Engineer: The target is a cytochrome c domain-containing protein from a Halothiobacillaceae bacterium.

Target sequence: MIKQIQTVFVMSLIGLFLNGMAYAADPGNGGQVYSRHCTTCHGDGGRGTMPGVPDFTRGQGLFKPNSDLISIIEQGKQIMPAYQGILSRGEMDDVVAYIRSMY

Starting minibinder: PINLTPKQKRRTEEQLEAIMKLAKEMEELAKAGEGREEVEAFVAALPHNEEYLRLMSSESEERSKRLRERLERLLAQ

Folding the sequences together gives this model.
Amino acid sequence: MIKQIQTVFVMSLIGLFLNGMAYAADPGNGGQVYSRHCTTCHGDGGRGTMPGVPDFTRGQGLFKPNSDLISIIEQGKQIMPAYQGILSRGEMDDVVAYIRSMY
Amino acid sequence: PINLTPKQKRRTEEQLEAIMKLAKEMEELAKAGEGREEVEAFVAALPHNEEYLRLMSSESEERSKRLRERLERLLAQ
């Protein structure tokens, strides 16, 4: 009885720990997503290449919660394509982390 | 093209409208002989955007291609 309770408790703690690790953003993967989908318009360094595109190195467009940045990527904005159904949520989280590192 | 929801279709139309508006500004710059680097950057970005438009609407892709070709002709002057 006591050994079985301890085993269930430990397995529950391991499960909680692993779930938390699985949700962390990966800016390295974000850089790969950025190079495939974003660089043409936003530039290699995030300075933007044309009017209306924010300069991420100056924090333009970044003073908002991650949920708002994800919404912009999902829905698109002006000439920016909607990426819902093209990028996964994990990829969007990763690219947001990458973009924030540019500031 | 994939099966679009009404919201996705409206968003694709809005994206094309934004492209057309910016292309008009770029055309005015190109005709004035100004902002050549900005016009070139916009033209260089359109093929990537057109790949996305192709997935959503072949009509929108074709309209963007025609705008790009017009700008390319202006840059060649």
């Amino acid at each position: 009885m006591i050994k079985q309770i301890q085993t269930v408790f430990v397995m529950s703690l391991i499960g909680l720990f692993l779930n938390g690790m699985a949700y962390a953003a990966d800016p390295g993967n974000g850089g790969q997503v950025y190079s495939r989908h974003c660089t043409t318009c936003h530039g290699d360094g995030g300075r933007g290449t044309m009017p209306g595109v924010p300069d991420f190195t100056r924090g333009q467009g970044l003073f908002k919660p991650n949920s708002d940045l994800i919404s912009i990527i999902e829905q698109g904005k002006q000439i920016m394509p909607a990426y819902q159904g093209i990028l996964s949520r994990g990829e969007m989280d990763d690219v947001v982390a990458y973009i924030r590192s540019m500031y | 093209p994939i099966n679009l929801t009404p919201k996705q279709k409206r968003r694709t139309e809005e994206q094309l409208e934004a492209i057309m508006k910016l292309a008009k500004e770029m055309e005015e710059l190109a005709k004035a002989g100004e902002g050549r680097e900005e016009v070139e950057a916009f033209v260089a970005a359109l093929p990537h955007n057109e790949e996305y438009l192709r997935l959503m609407s072949s009509e929108s892709e074709e309209r963007s291609k025609r705008l790009r070709e017009r700008l390319e002709r202006l840059l060649a002057q």

Analyst: All structures and binding effects here are computed predictions, not laboratory measurements.

Engineer: The first step swaps T12N and V43L into the binder, where neither old residue steadily touches the target. What is the effect on binding?

Analyst: Unfavourable: predicted binding suffers. The new residues make no steady contact either, but binder N49 loses its hydrogen bond to the backbone of target I79, suggesting an indirect disturbance. The start remains the best design so far, and each step builds on it until another beats it.

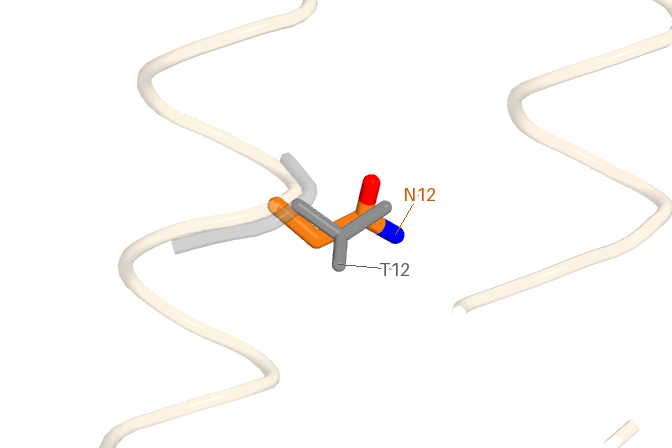
T12N, with the old side chain gray and the new orange; target residues, blue in close-ups, are too distant to appear. The close-ups each come from a single predicted structure, whose polar contacts are dashed; the description keeps to bonds found in a majority of the models.

Engineer: Binder R11 hydrogen-bonds to the target backbone at Q75, Q78 and M80 and lies against Q75, G76 and K77. Binder Q15 bonds to target I79's backbone and touches I79 and P81, while binder F42 grazes target M50. Are R11D, Q15W and F42V worth keeping?

Analyst: No, predicted binding declines sharply, and no reliable bound arrangement emerges. Aspartate cannot donate arginine's hydrogen bonds to backbone carbonyls, a plausible cause, though all three swaps may contribute.

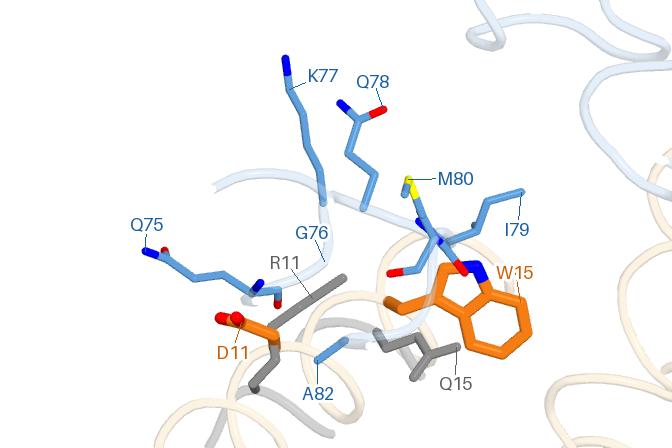
Q15W and R11D, overlaid on the earlier pose, beside target Q75 through M80 and A82.

Engineer: Binder Q15 and N49 both bond to target I79's backbone and touch P81; binder H48 bonds to target H37's backbone. Do Q15N, H48Q and N49F impair binding?

Analyst: Yes, modelled binding is impaired, and the placement is uncertain. Asparagine has less reach than glutamine, and phenylalanine's ring has no hydrogen-bond donor, so both bonds to target I79 may be at risk.

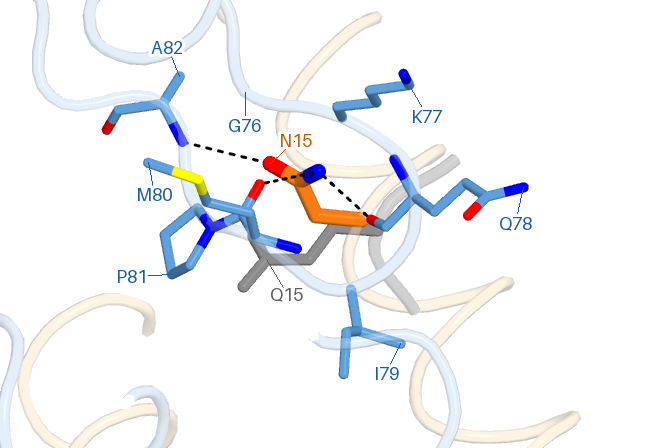
Q15N beside target G76 through A82.

Engineer: Binder F42 and M56 only brush target M50 and I86, respectively. Characterise F42Y with M56A.

Analyst: Unfavourable: computed binding suffers, with no dependable pose. Adding a hydroxyl near one greasy target residue and retreating from another could each cost something.

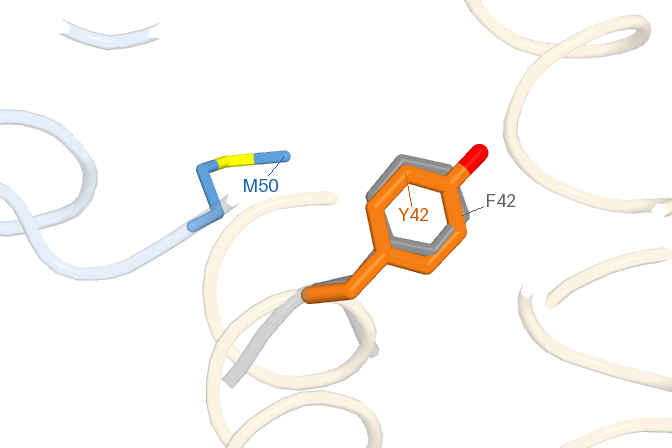
F42Y beside target M50.

Engineer: R11N replaces the binder's backbone-bonding arginine, and A45E an alanine that grazes target T40, C41 and M50. Would you keep them?

Analyst: No, expected binding falls steeply, and the contacts are unresolved. Asparagine is probably too short to span arginine's three partners, while glutamate may force a charge into a tight space.

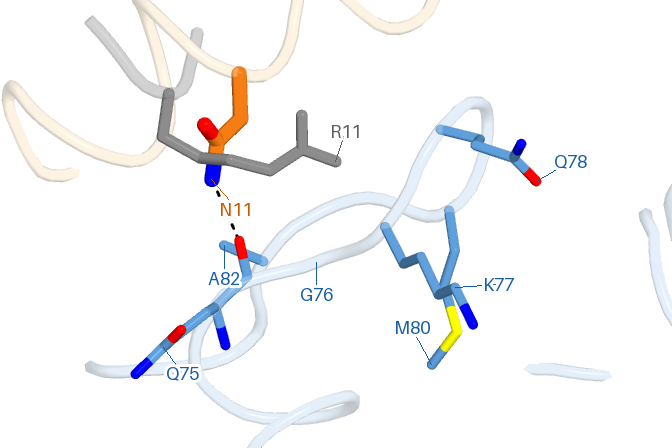
R11N beside target Q75 through Q78, M80 and A82.

Engineer: Binder A18 rests on target Q78 and I79, binder L22 skims target M50, P51 and I79, and binder Y52 covers target P81, A82 and I86. Is binding impaired by A18S, L22F and Y52H?

Analyst: Yes, in the predictions, which give no trustworthy placement. Serine and histidine make two contacts more polar, possibly a poor match for this largely nonpolar surface, and phenylalanine may crowd it.

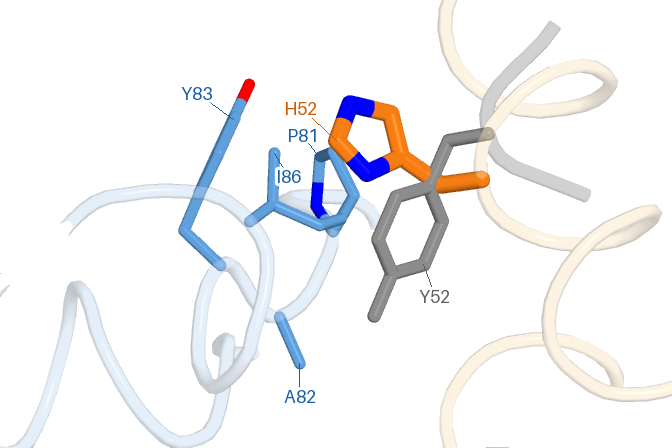
Y52H beside target P81, A82, Y83 and I86.

Engineer: R11Q changes the binder's arginine again, and E38Y replaces a glutamate lying against target P51. What is their effect?

Analyst: Strongly unfavourable for predicted binding, with no settled pose. Glutamine can donate hydrogen bonds, but probably cannot reach as many carbonyls at once as arginine's broad guanidinium group. The tyrosine's share is unknown.

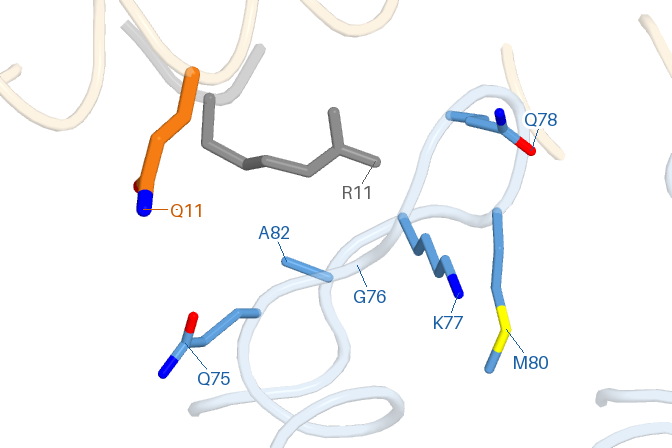
R11Q beside target Q75 through Q78, M80 and A82.

Engineer: R11K and Q15R alter both backbone-bonding residues of the binder's first helix, and M26G removes a side chain touching target P51. Are they worth adopting?

Analyst: No, computed binding declines greatly, and the arrangement is uncertain. Keeping a positive charge at binder position 11 is not enough in this combination. Arginine's shape may matter there, though glycine could also loosen the helix.

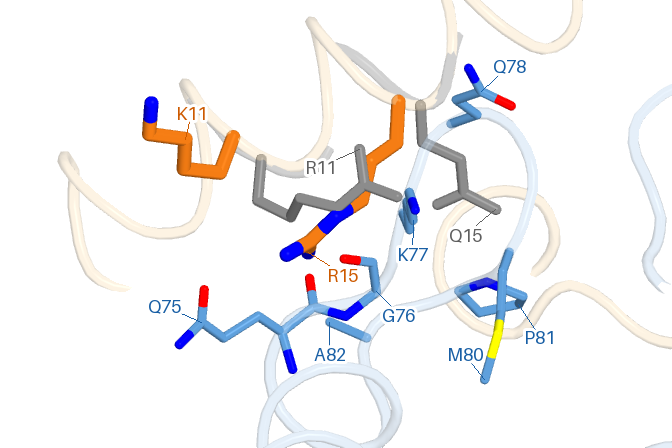
Q15R and R11K, overlaid on the earlier pose, beside target Q75 through Q78 and M80 through A82.

Engineer: Q15L and N49T replace both binder residues bonded to target I79, while E61A changes a third-helix residue with no steady contact. Does binding suffer?

Analyst: Yes, it is predicted to, and no clear pose emerges. Leucine's side chain cannot hydrogen-bond and threonine's may fall short, perhaps leaving that stretch of target backbone without a partner.

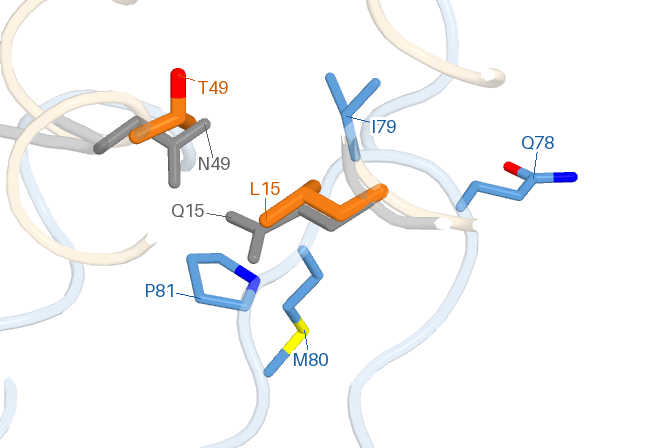
Q15L and N49T beside target Q78 through P81.

Engineer: Binder F42 sits at the edge of target M50, and binder Y52 on target P81, A82 and I86. Characterise F42V with Y52F.

Analyst: Very unfavourable: modelled binding drops heavily, without reliable contacts to inspect. One swap removes a ring that may support the binder's own packing, the other only a hydroxyl. Either loss could matter.

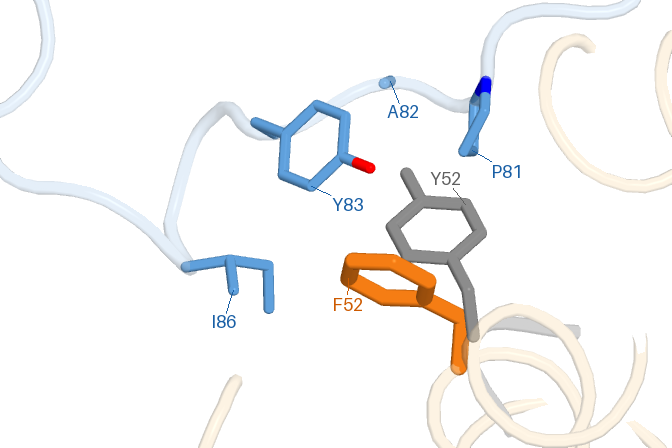
Y52F beside target P81, A82, Y83 and I86.

Engineer: Binder A18 touches target Q78 and I79; binder N49 bonds to target I79 and touches P81. Would A18L and N49Y be worth keeping?

Analyst: No, predicted binding is much weaker, and the placement is doubtful. Both swaps add bulk near target I79. Leucine may not fit where alanine sat so close, but the pair does not isolate that.

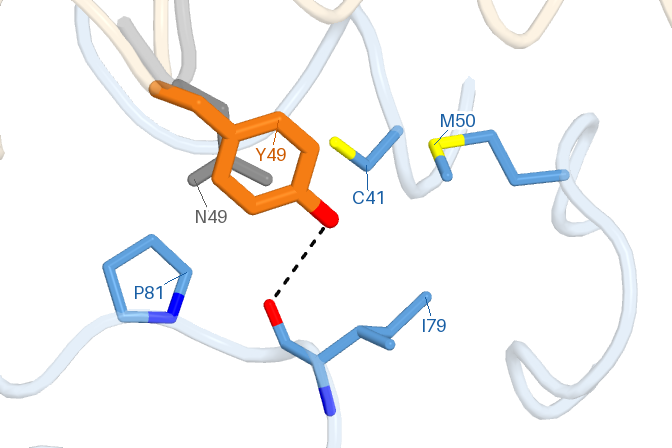
N49Y beside target C41, M50, I79 and P81.

Engineer: Q15N shortens the binder residue contacting target I79 and P81, and F42H replaces the ring near target M50. Is binding impaired?

Analyst: Yes, severely in the predictions, with no convincing pose. The shorter amide may miss its backbone partner, and histidine brings polarity to a probably greasy spot.

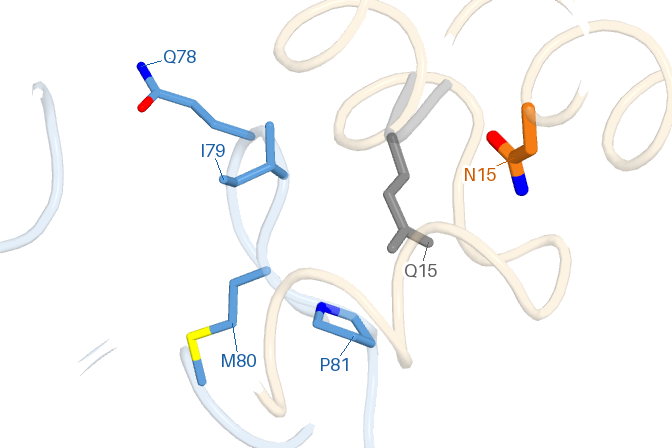
Q15N, overlaid on the earlier pose, beside target Q78 through P81.

Engineer: Q15L and N49Y replace the binder's two amides bonded to target I79, and E27I changes a residue without steady contact. What is their effect?

Analyst: Strongly favourable: predicted binding improves greatly, making this the best design so far, and all three swaps carry forward. Binder L15 lies against target I79 and P81. Binder Y49 keeps the backbone bond to target I79 while touching M50, I79 and P81. Binder L22 settles against target P51 and I79, and binder A41 against target M50, although binder A18 and I19 lose contact with target I79.

The likely gain is more nonpolar contact with one backbone bond retained. Q15L and N49Y each appeared in a losing combination, so their companions seem to matter.

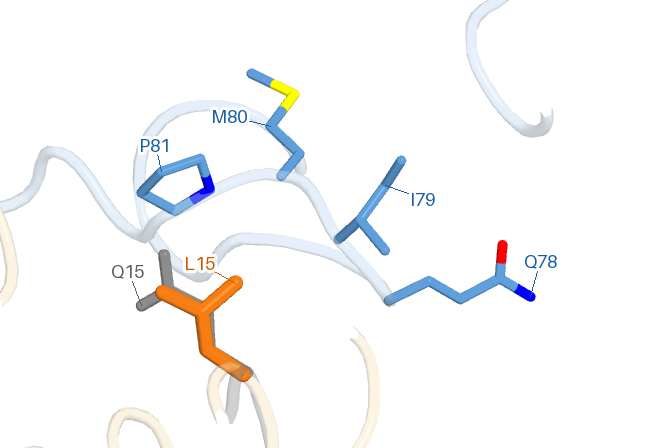
Q15L beside target Q78 through P81.

Engineer: In that design, binder L15 contacts target I79 and P81, and binder F42 rests against target M50. Are L15N and F42W worth adopting?

Analyst: No, expected binding falls sharply, and the pose becomes unreliable. Asparagine probably gives up leucine's nonpolar fit, and tryptophan may be too large.

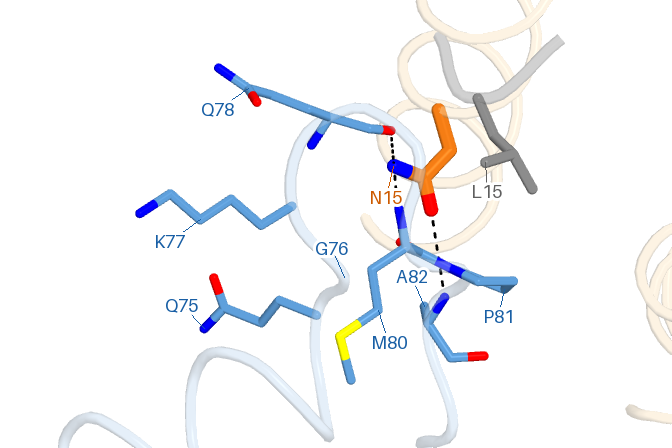
L15N beside target Q75 through Q78 and M80 through A82.

Engineer: Binder L53 has no steady target contact, and M56, in a binder loop, now leans on target I86. Do L53F and M56R impair binding?

Analyst: Not at all; predicted binding is greatly enhanced, and both join the best design so far. Binder R56 still touches target I86, plausibly through its long hydrocarbon stem, while binder F53 makes no steady contact. Binder A18 regains target I79, and binder H48 loses contact with target T40. These small shifts do not explain so large a gain, and neither swap can be credited alone.

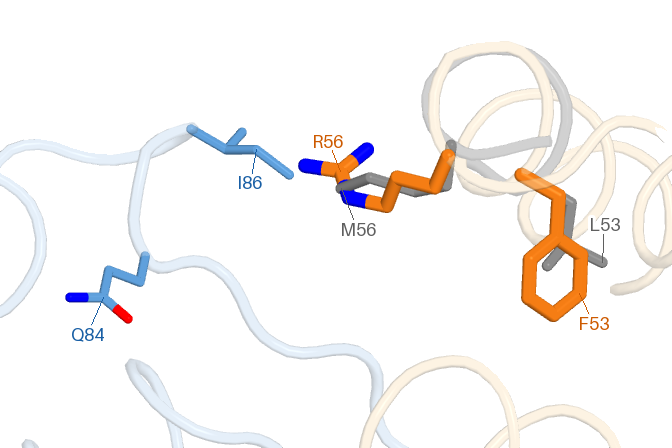
M56R and L53F beside target Q84 and I86.

Engineer: Binder E38 touches target P51, whereas binder R10 and L74 have no steady contact. Characterise R10E, E38L and L74E.

Analyst: Very unfavourable: computed binding suffers badly, with no dependable placement. The cause may lie outside the contact with target P51, since the new glutamates shift the binder's charge and could unsettle its fold.

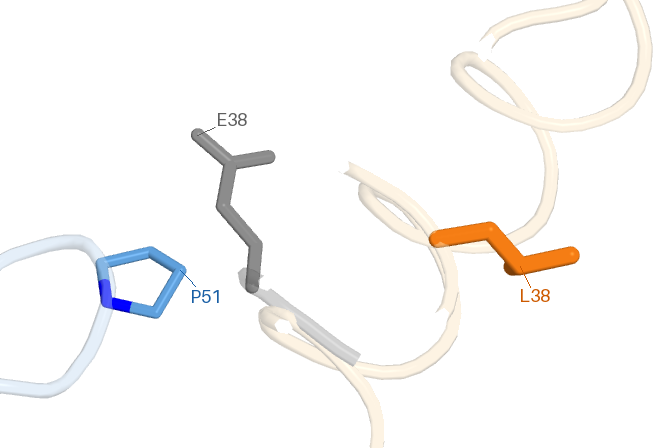
E38L, overlaid on the earlier pose, beside target P51.

Engineer: Binder V43, L55 and E61 all lack steady target contacts. Would you keep V43L, L55G and E61Y?

Analyst: Not especially; predicted binding barely changes. The replacements also stay off the target, which probably explains the tolerance. They are not carried forward.

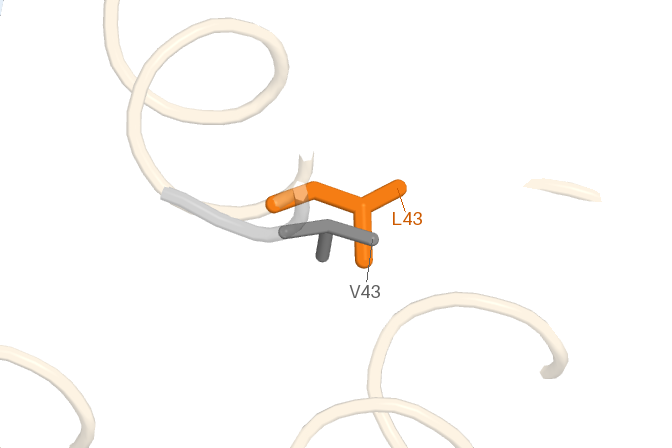
V43L, with no target residue near enough to draw.

Engineer: Binder F42 rests on target M50, and binder P47 has no steady contact. Is binding impaired by F42Y and P47E?

Analyst: Yes, modelled binding is greatly impaired. Binder Y42 still touches target M50, binder E47 makes no steady contact, and binder H48 regains target T40. But binder R11 loses its contact with target K77 and its bond to Q78, and binder Y52 loses a backbone bond it had formed with target A82. The added hydroxyl or missing proline may shift how the helices sit.

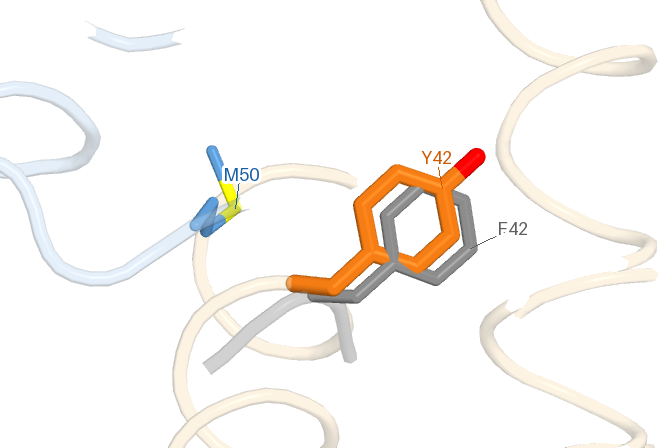
F42Y beside target M50.

Engineer: Binder M26 touches target P51. Binder Y49 and Y52 bond to the target backbone at I79 and A82, respectively, and together cover I79, P81 and I86. What is the effect of M26Y, Y49L and Y52K?

Analyst: Strongly unfavourable: predicted binding drops steeply, and no firm pose remains. Removing both tyrosines probably sacrifices ring packing and two hydrogen bonds together.

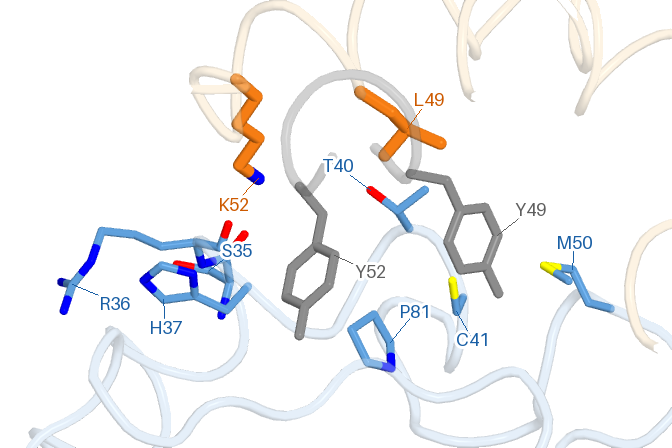
Y49L and Y52K, overlaid on the earlier pose, beside target S35 through H37, T40, C41, M50 and P81.

Engineer: Which design is best overall?

Analyst: The one carrying Q15L, E27I, N49Y, L53F and M56R. It has a confidently modelled interface and is predicted to bind far better than the start.

Final sequence: PINLTPKQKRRTEELLEAIMKLAKEMIELAKAGEGREEVEAFVAALPHYEEYFRLRSSESEERSKRLRERLERLLAQ

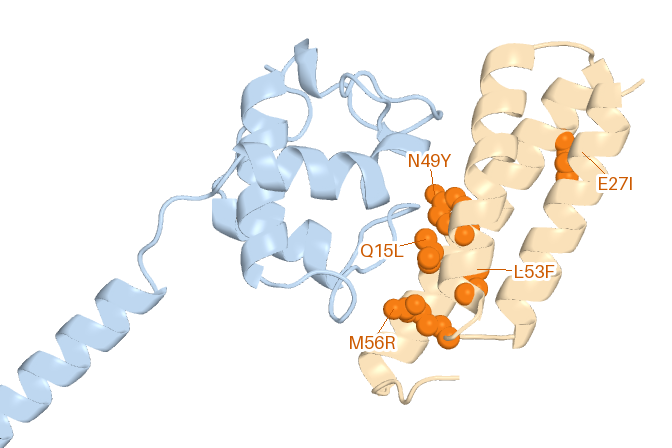
The final complex, with the target pale blue, the binder pale orange and side chains that differ from the start as orange spheres.

Engineer: What does this target want from a binder?

Analyst: The predictions favour hydrogen bonds to its loop backbone, surrounded by nonpolar packing. On the binder's first helix, that means arginine at 11 for target Q75, Q78 and M80, leucine at 15 for target I79 and P81, and a small alanine at 18. On the second, it means tyrosines at 49 and 52, which flank target P81 and bond to I79 and A82, and phenylalanine at 42 and alanine at 45 against target M50.

In support, binder L22 touches target I79, binder M26 and E38 meet target P51, binder H48 bonds to target Y83, and binder R56, which arrived with F53, lies on target I86.

The predictions argue against replacing binder R11, F42 or Y52, or putting asparagine at 15: every such variant lost. Because the swaps always came in groups, these preferences are inferences, and a swap that loses in one combination can belong to a winner in another.